Substitutions in a nanobody against a TlpA family protein disulfide reductase

The target is a bacterial TlpA family protein disulfide reductase: MRPMKKILALALVTFALSGTPAQKRSSLFQLPALDGRTVDLTRYRGQVVVLSFGATWCPPCREELPVLQRVADQYAGRPVAFFWVSIDDPEVSNDQLRQFVSRLGVRLPVLRDPEARILQEFKTEGVPALLILDRQGAPIGPPHVGFADPESYVNELTKTLEAMLKP

The starting nanobody, numbered sequentially along its chain, is: QVQLQESGGGLVQAGGSLRLSCAASGSTHSLLIPGWYRQAPGKEREFVAAITNYFFKVYADSVKGRFTISRDNAKNTVYLQMNSLKPEDTAVYYCAVIPGPNSEYRYWGQGTQVTVSS

Predicted starting complex, target first:
Amino acid sequence: MRPMKKILALALVTFALSGTPAQKRSSLFQLPALDGRTVDLTRYRGQVVVLSFGATWCPPCREELPVLQRVADQYAGRPVAFFWVSIDDPEVSNDQLRQFVSRLGVRLPVLRDPEARILQEFKTEGVPALLILDRQGAPIGPPHVGFADPESYVNELTKTLEAMLKP
Amino acid sequence: QVQLQESGGGLVQAGGSLRLSCAASGSTHSLLIPGWYRQAPGKEREFVAAITNYFFKVYADSVKGRFTISRDNAKNTVYLQMNSLKPEDTAVYYCAVIPGPNSEYRYWGQGTQVTVSS
Repeated sequence: MRPMKKILALALVTFALSGTPAQKRSSLFQLPALDGRTVDLTRYRGQVVVLSFGATWCPPCREELPVLQRVADQYAGRPVAFFWVSIDDPEVSNDQLRQFVSRLGVRLPVLRDPEARILQEFKTEGVPALLILDRQGAPIGPPHVGFADPESYVNELTKTLEAMLKP
Repeated sequence: QVQLQESGGGLVQAGGSLRLSCAASGSTHSLLIPGWYRQAPGKEREFVAAITNYFFKVYADSVKGRFTISRDNAKNTVYLQMNSLKPEDTAVYYCAVIPGPNSEYRYWGQGTQVTVSS
């Protein structure tokens, strides 16, 4: 998909009214980071992308985050990128989100999706929710919703990641 | 501030259904996220469900697929539809609202008893 830069700009102008699946999906995965820049999650080709969706007011999300950080630490230096995507209302400031993850000992990059556009596209109604993109930037399935306990979470996520990292 | 009144609890046989209501009065804001907690005897209070300003719903794993949260903004009321009830669902159910992102649930109702008989 290397020639996409010109085609994406032209396609947004040309296909804004028609909306192709590829254009719609590319726009869907462009999310603001806490520093104000836009992160394009489709540019992580060659890496597995782990997106955990949650909110500061969500108790199971707060329980999940430190466990997710432990998995991220286990995959340091491997081709896996981890992000936390906050669905918090826009009135929650970026500084409040920074403080929230810091208090949990979480260092993952934080992105914002206050309308939960990604989860709604997958018809997913709950958080915490885990969405995994393969090395080609394609979702491997619908988001997994819930957090039961640390051991099963780590085991299932690790099993999935090892399967995807096989040559 | 905000006053919450739960209703709809009662005694029901396993496999049955109940619908809880939580009527809110007083000032509410876009940052006020209504939800449900429950507390069984001898256990800690646990999260059940919440609903966002964008009608996005959050459920505890133990109730996912059986419980449905909804809101009626005209009546300033939040509902919890509880289907396929189990004896393990027996608890006092509390409606709650949070005032902001770093806050615990600050406004609690008095609770309504739900008892599921085997």

All structures and outcomes here are computed rather than measured, so real binding may differ.

1. We begin with Phe56Asp and Val58Trp in the binder's CDR2, and the variant ranks worse than the starting design. One substitution trades an aromatic ring for an acid, and the other adds bulk. Neither design settles into a reliable pose, so contacts cannot explain the result. The starting design remains the template, the best design so far, on which each trial builds.

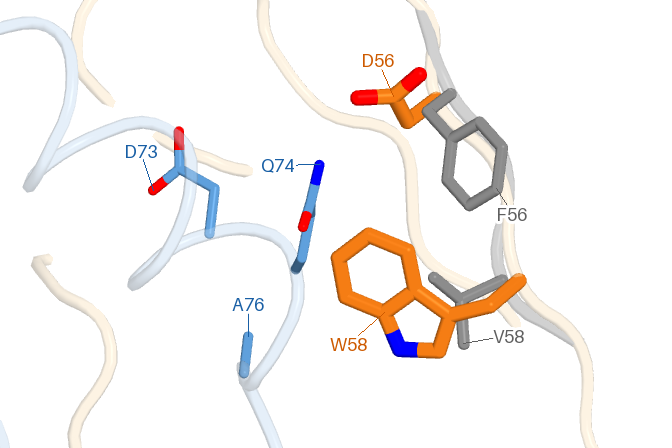
Phe56Asp and Val58Trp near target Asp73, Gln74 and Ala76, with the old binder laid onto the new pose (old side chains gray, new ones orange, target residues blue). Dashes in these pictures mark polar contacts in a single prediction; the text follows the consensus of the predictions, so the two can differ.

2. Ser30Tyr in CDR1, with Pro101Val and Asn102Ser in CDR3, underperforms in silico. Removing proline generally loosens a loop, but the binder's placement is uncertain before and after, and we cannot assign a cause. The template stays.

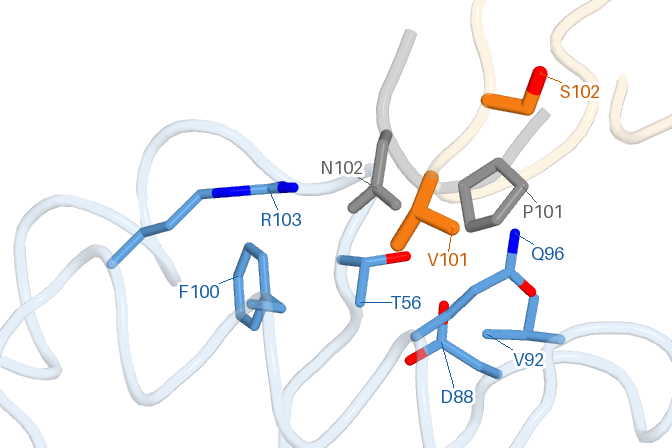
Pro101Val and Asn102Ser with target Thr56, Asp88, Val92, Gln96, Phe100 and Arg103.

3. With Lys57Leu in CDR2 and Pro101His in CDR3, predicted affinity falls. The binder gives up a positive charge and a backbone constraint. There is still no dependable interface to interpret, and both substitutions are dropped.

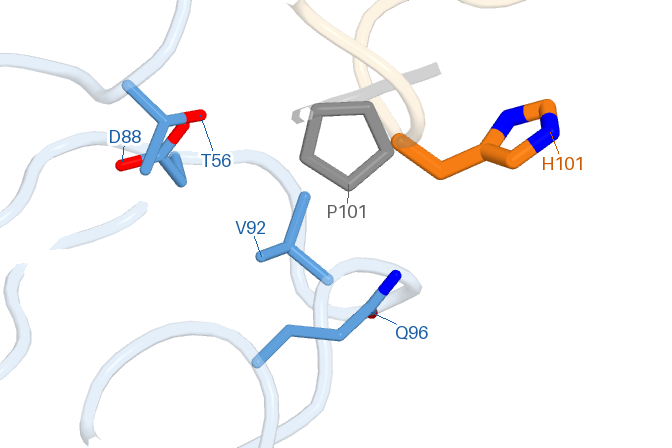
Pro101His with target Thr56, Asp88, Val92 and Gln96.

4. Next come Tyr54His in CDR2 and Gly100Asn in CDR3, and the variant ranks better. We now have a pose we can read: binder His54 grazes target Asp89, and binder Asn100 brushes target Thr56 and Trp57. Such light contacts hardly explain the gain, and we cannot divide the credit. Both substitutions enter the template.

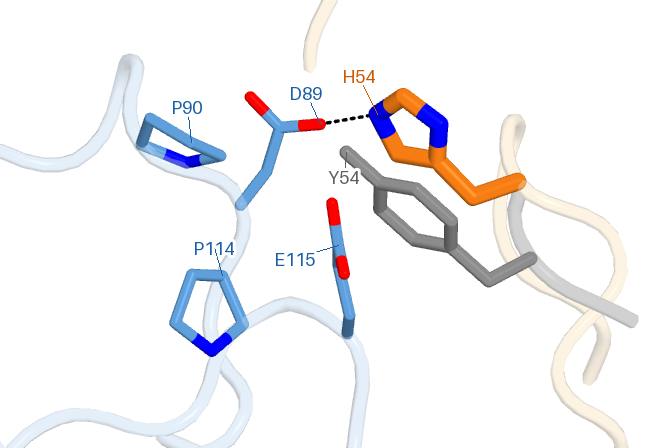
Tyr54His with target Asp89, Pro90, Pro114 and Glu115.

5. Asn100His, alone in CDR3, lowers predicted affinity. The asparagine lies at the edge of target Thr56 and Trp57, whereas with histidine the binder can no longer be placed reliably. Perhaps the larger ring is harder to accommodate in this loop. The template keeps Asn100.

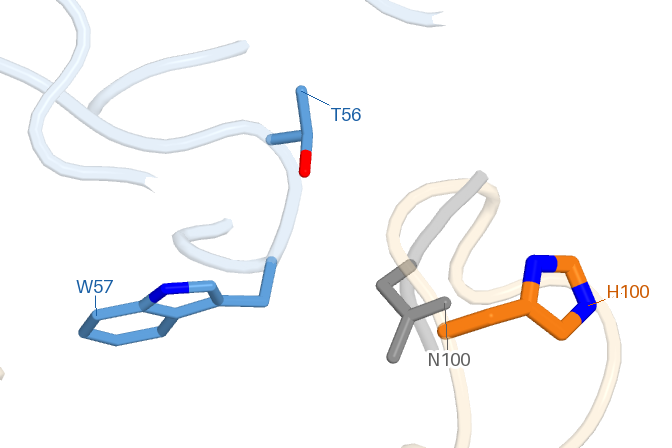
Asn100His beside target Thr56 and Trp57.

6. One position along, Pro101Asp ranks worse than the template. Proline rests against target Thr56, Val92 and Gln96, while aspartate only skims Gln96. Besides losing that packing, the binder may pay for bringing a negative charge toward the target loop that carries Asp89 and Glu91. Proline is retained.

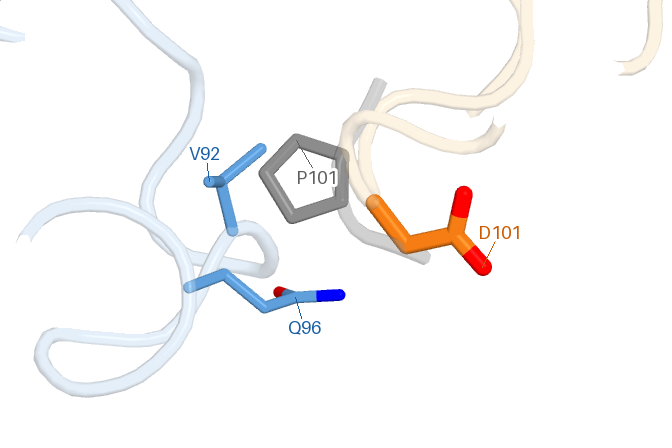
Pro101Asp with target Val92 and Gln96, the old binder laid onto the new pose.

7. This trial pairs Asn53Gly in CDR2 with Asn102Tyr in CDR3, and predicted affinity falls sharply. In the template, binder Asn53 lightly touches target Asp89, and binder Asn102 hydrogen-bonds to target Gln96. The variant has no trustworthy pose. A looser CDR2 or the replacement of a hydrogen-bonding amide with a bulky ring could be responsible. Neither substitution is kept.

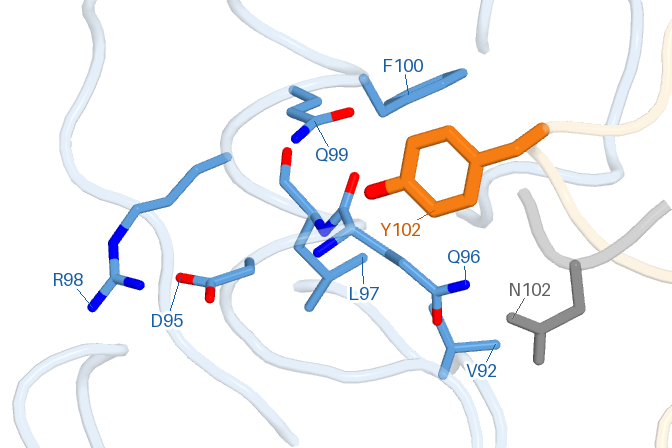
Asn102Tyr with target Val92 and Asp95 through Phe100, the variant laid onto the earlier design's pose.

8. Val58Tyr in CDR2, together with Pro101Phe and Arg106Glu in CDR3, ranks far worse. Beforehand, binder Val58 sits against target Trp57 and Val127, and binder Pro101 against target Thr56, Val92 and Gln96. Binder Arg106 lies near target Arg62, so reversing its charge might relieve a repulsion, yet the whole pose becomes uncertain. The aromatic rings may crowd sites that suit smaller residues, though no effect is isolated. The template is unchanged.

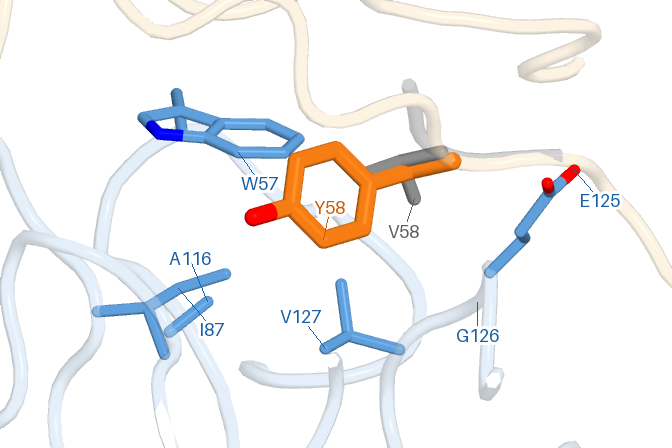
Val58Tyr with target Trp57, Ile87, Ala116, Glu125, Gly126 and Val127.

9. With Phe56Ile alone in CDR2, predicted affinity rises sharply. Phenylalanine contacts target Ile87, Ala116, Leu119 and Glu125. Isoleucine keeps those partners and also reaches Gly126 and Val127, while binder His54 gains a backbone hydrogen bond to target Gln120. The compact, branched side chain probably fits this largely hydrophobic patch better than a flat ring, letting CDR2 settle against the target. Ile56 joins the template.

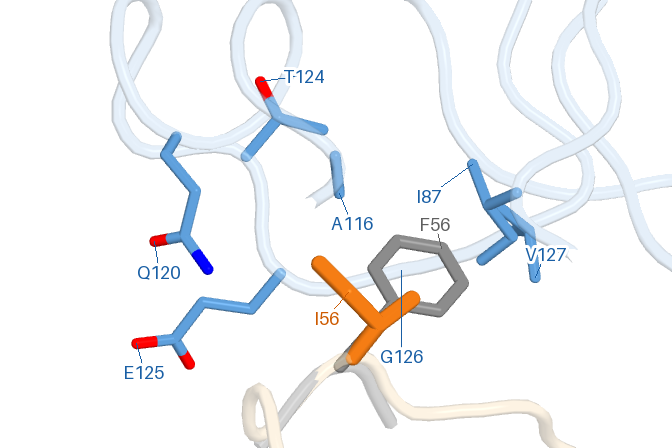
Phe56Ile with target Ile87, Ala116, Gln120 and Thr124 through Val127, the old binder laid onto the new pose.

10. Ile33His in CDR1 plus Arg106Ile in CDR3 underperforms in silico. Like isoleucine, binder His33 leans on target Trp57, and it adds a hydrogen bond to it. Binder Asn102 also gains one to target Gln96. Meanwhile, binder position 106 loses its faint touch on target Trp57 and finds no steady partner. The contacts do not explain the decline, and they show that added hydrogen bonds need not improve a prediction. We keep the template.

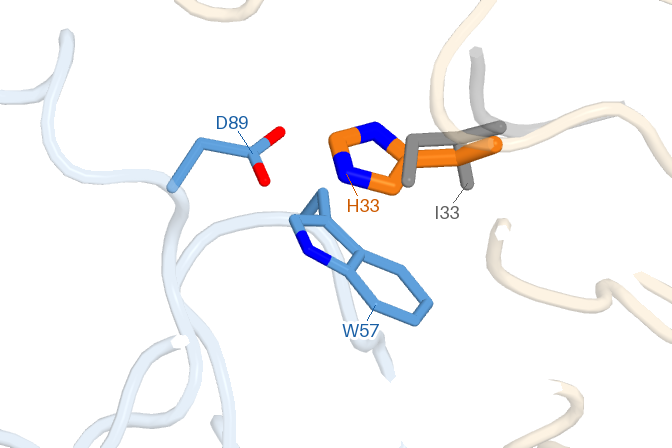
Ile33His with target Trp57 and Asp89.

11. Combining Ile33Pro in CDR1 with His54Leu and Ile56Phe in CDR2 gives a variant that ranks worse. The pose shifts, although binder Pro33 still meets target Trp57. Binder Leu54 keeps target Glu115 and adds Pro90 and Pro114, but lacks the backbone hydrogen bond to Gln120. Binder Phe56 touches target Gln120 and lets go of Glu125, Gly126 and Val127. Elsewhere, binder Phe47 moves from target Pro59 and Pro60 to Trp57, binder Thr52 leaves that tryptophan, and binder Asn53 gains hydrogen bonds to target Asp89. Trial 9 makes the returning phenylalanine a likely contributor, without clearing the other substitutions. None is carried forward.

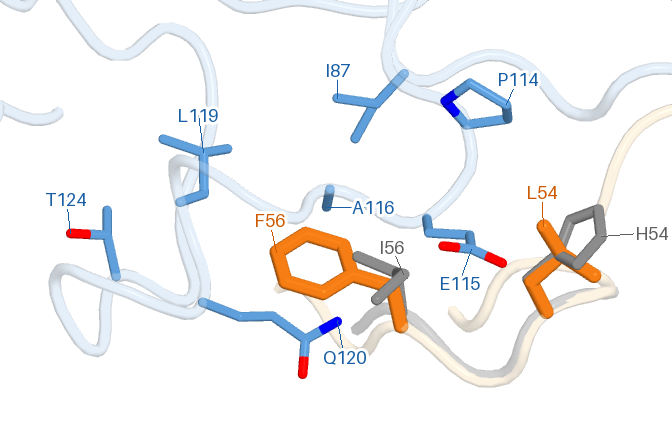
Ile56Phe and His54Leu with target Ile87, Pro114, Glu115, Ala116, Leu119, Gln120 and Thr124, the old binder laid onto the new pose.

12. When CDR2 takes Phe55Tyr and Lys57Glu, predicted affinity falls. Either ring at binder position 55 only grazes target Glu125. Binder position 57 keeps its backbone hydrogen bonds with the backbone of target Glu125 and Val127, but lysine's salt bridge to Glu125 gives way to two neighbouring negative charges. Repulsion is a plausible cause, although Lys57Glu is not tested alone. The template stands.

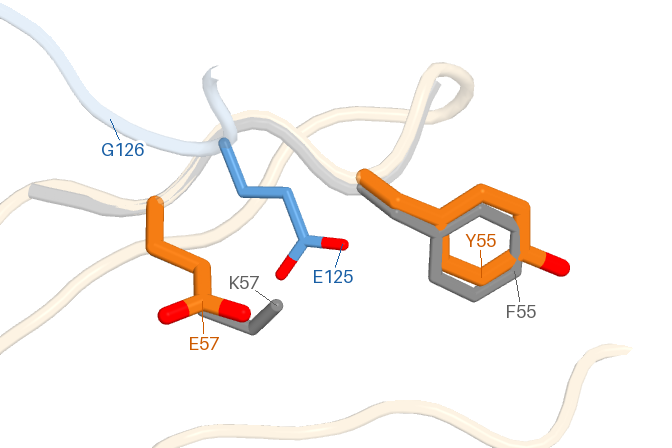
Lys57Glu and Phe55Tyr beside target Glu125 and Gly126.

13. A variant with Thr52Asn and Lys57Thr in CDR2 and Pro101Lys in CDR3 outperforms the template in silico. Binder Asn52 lies against target Trp57, as threonine does. Binder Thr57 preserves the backbone pairing and exchanges the salt bridge for a hydrogen bond to the backbone of target Glu125. Binder Pro101 contacts target Asp89 and Glu91, whereas Lys101 contacts only Glu91, and binder His54 loses its bond to target Gln120. Threonine's preference for an extended backbone may help, as may lysine's charge beside an acidic loop, but their effects are not separated. All three enter the template.

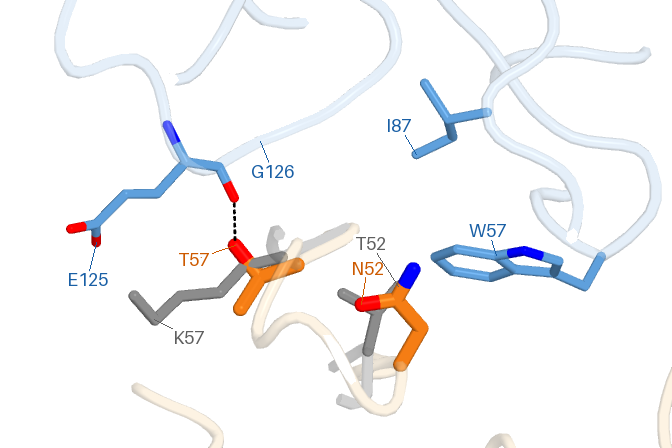
Lys57Thr and Thr52Asn with target Trp57, Ile87, Glu125 and Gly126.

14. Asn53Arg in CDR2 leaves predicted affinity about level. The asparagine has no steady partner, while arginine rests on target Asp89 and forms a salt bridge with it. Binder Asn100 gains a hydrogen bond to the same aspartate. The cost of ordering a long side chain and stripping water from the charges may cancel the benefit. The template retains Asn53.

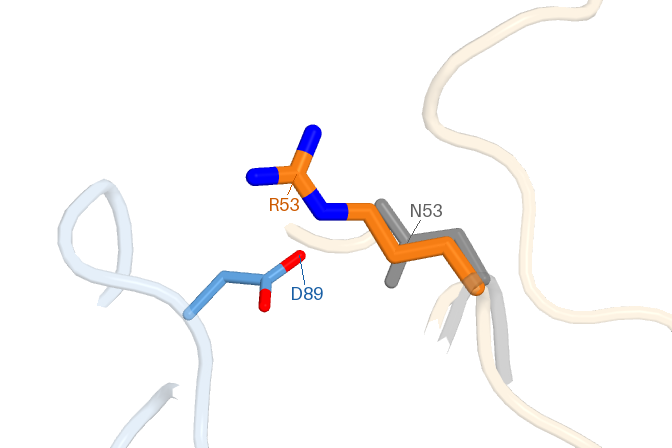
Asn53Arg beside target Asp89.

15. Lys101His in CDR3 ranks about the same as the template. Lysine lies against target Glu91, whereas histidine only brushes Glu91, Val92 and Gln96. This suggests that neither lysine's packing nor its full positive charge is essential. Lys101 stays.

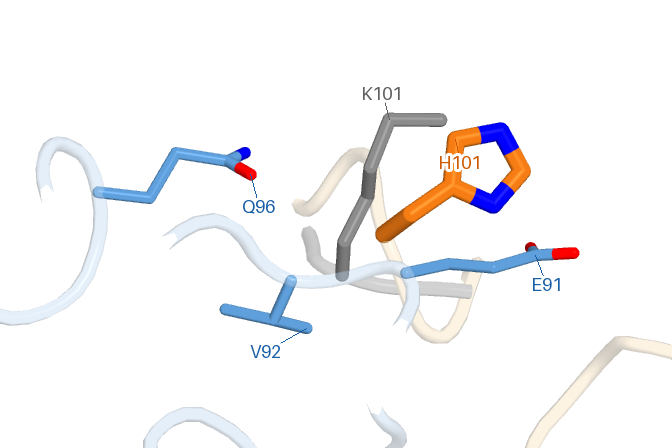
Lys101His with target Glu91, Val92 and Gln96.

The best design overall is the template from trial 13: QVQLQESGGGLVQAGGSLRLSCAASGSTHSLLIPGWYRQAPGKEREFVAAINNHFITVYADSVKGRFTISRDNAKNTVYLQMNSLKPEDTAVYYCAVIPNKNSEYRYWGQGTQVTVSS

It carries Thr52Asn, Tyr54His, Phe56Ile, Lys57Thr, Gly100Asn and Pro101Lys, ranks far better than the start, and has a confidently predicted interface.

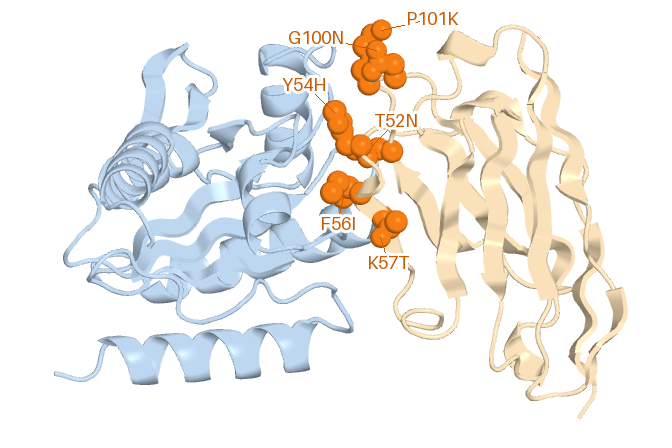
The whole final complex, with the target pale blue, the binder pale orange and the side chains that differ from the start as orange spheres.

So what does this target want from a binder? The predictions favor an interface centred on CDR2. The clearest preference is for branched, aliphatic isoleucine over phenylalanine at binder position 56, against target Ile87, Ala116 and Glu125 through Val127. Next door, binder position 57 pairs its backbone with target Glu125 and Val127. Threonine suits it, and a salt bridge appears dispensable. Binder His54 adds contact with target Glu115.

The favored design also surrounds target Trp57 with small or aliphatic side chains: binder Ile33, Ala50, Asn52, Val58 and Ile98. From the binder's framework, Phe47 covers target Pro59 and Pro60, Asp61 meets target Ala148, and Lys64 hydrogen-bonds to the backbone of target Val145. In CDR3, asparagine is preferred to histidine at position 100, while lysine and histidine serve about equally at 101.

The predictions disfavor aspartate at binder position 101. More tentatively, since the evidence comes from combined substitutions, they argue against an acid at binder position 56 or 57 and a large aromatic ring at 58. Overall, they reward a good fit in CDR2 more clearly than extra hydrogen bonds or salt bridges.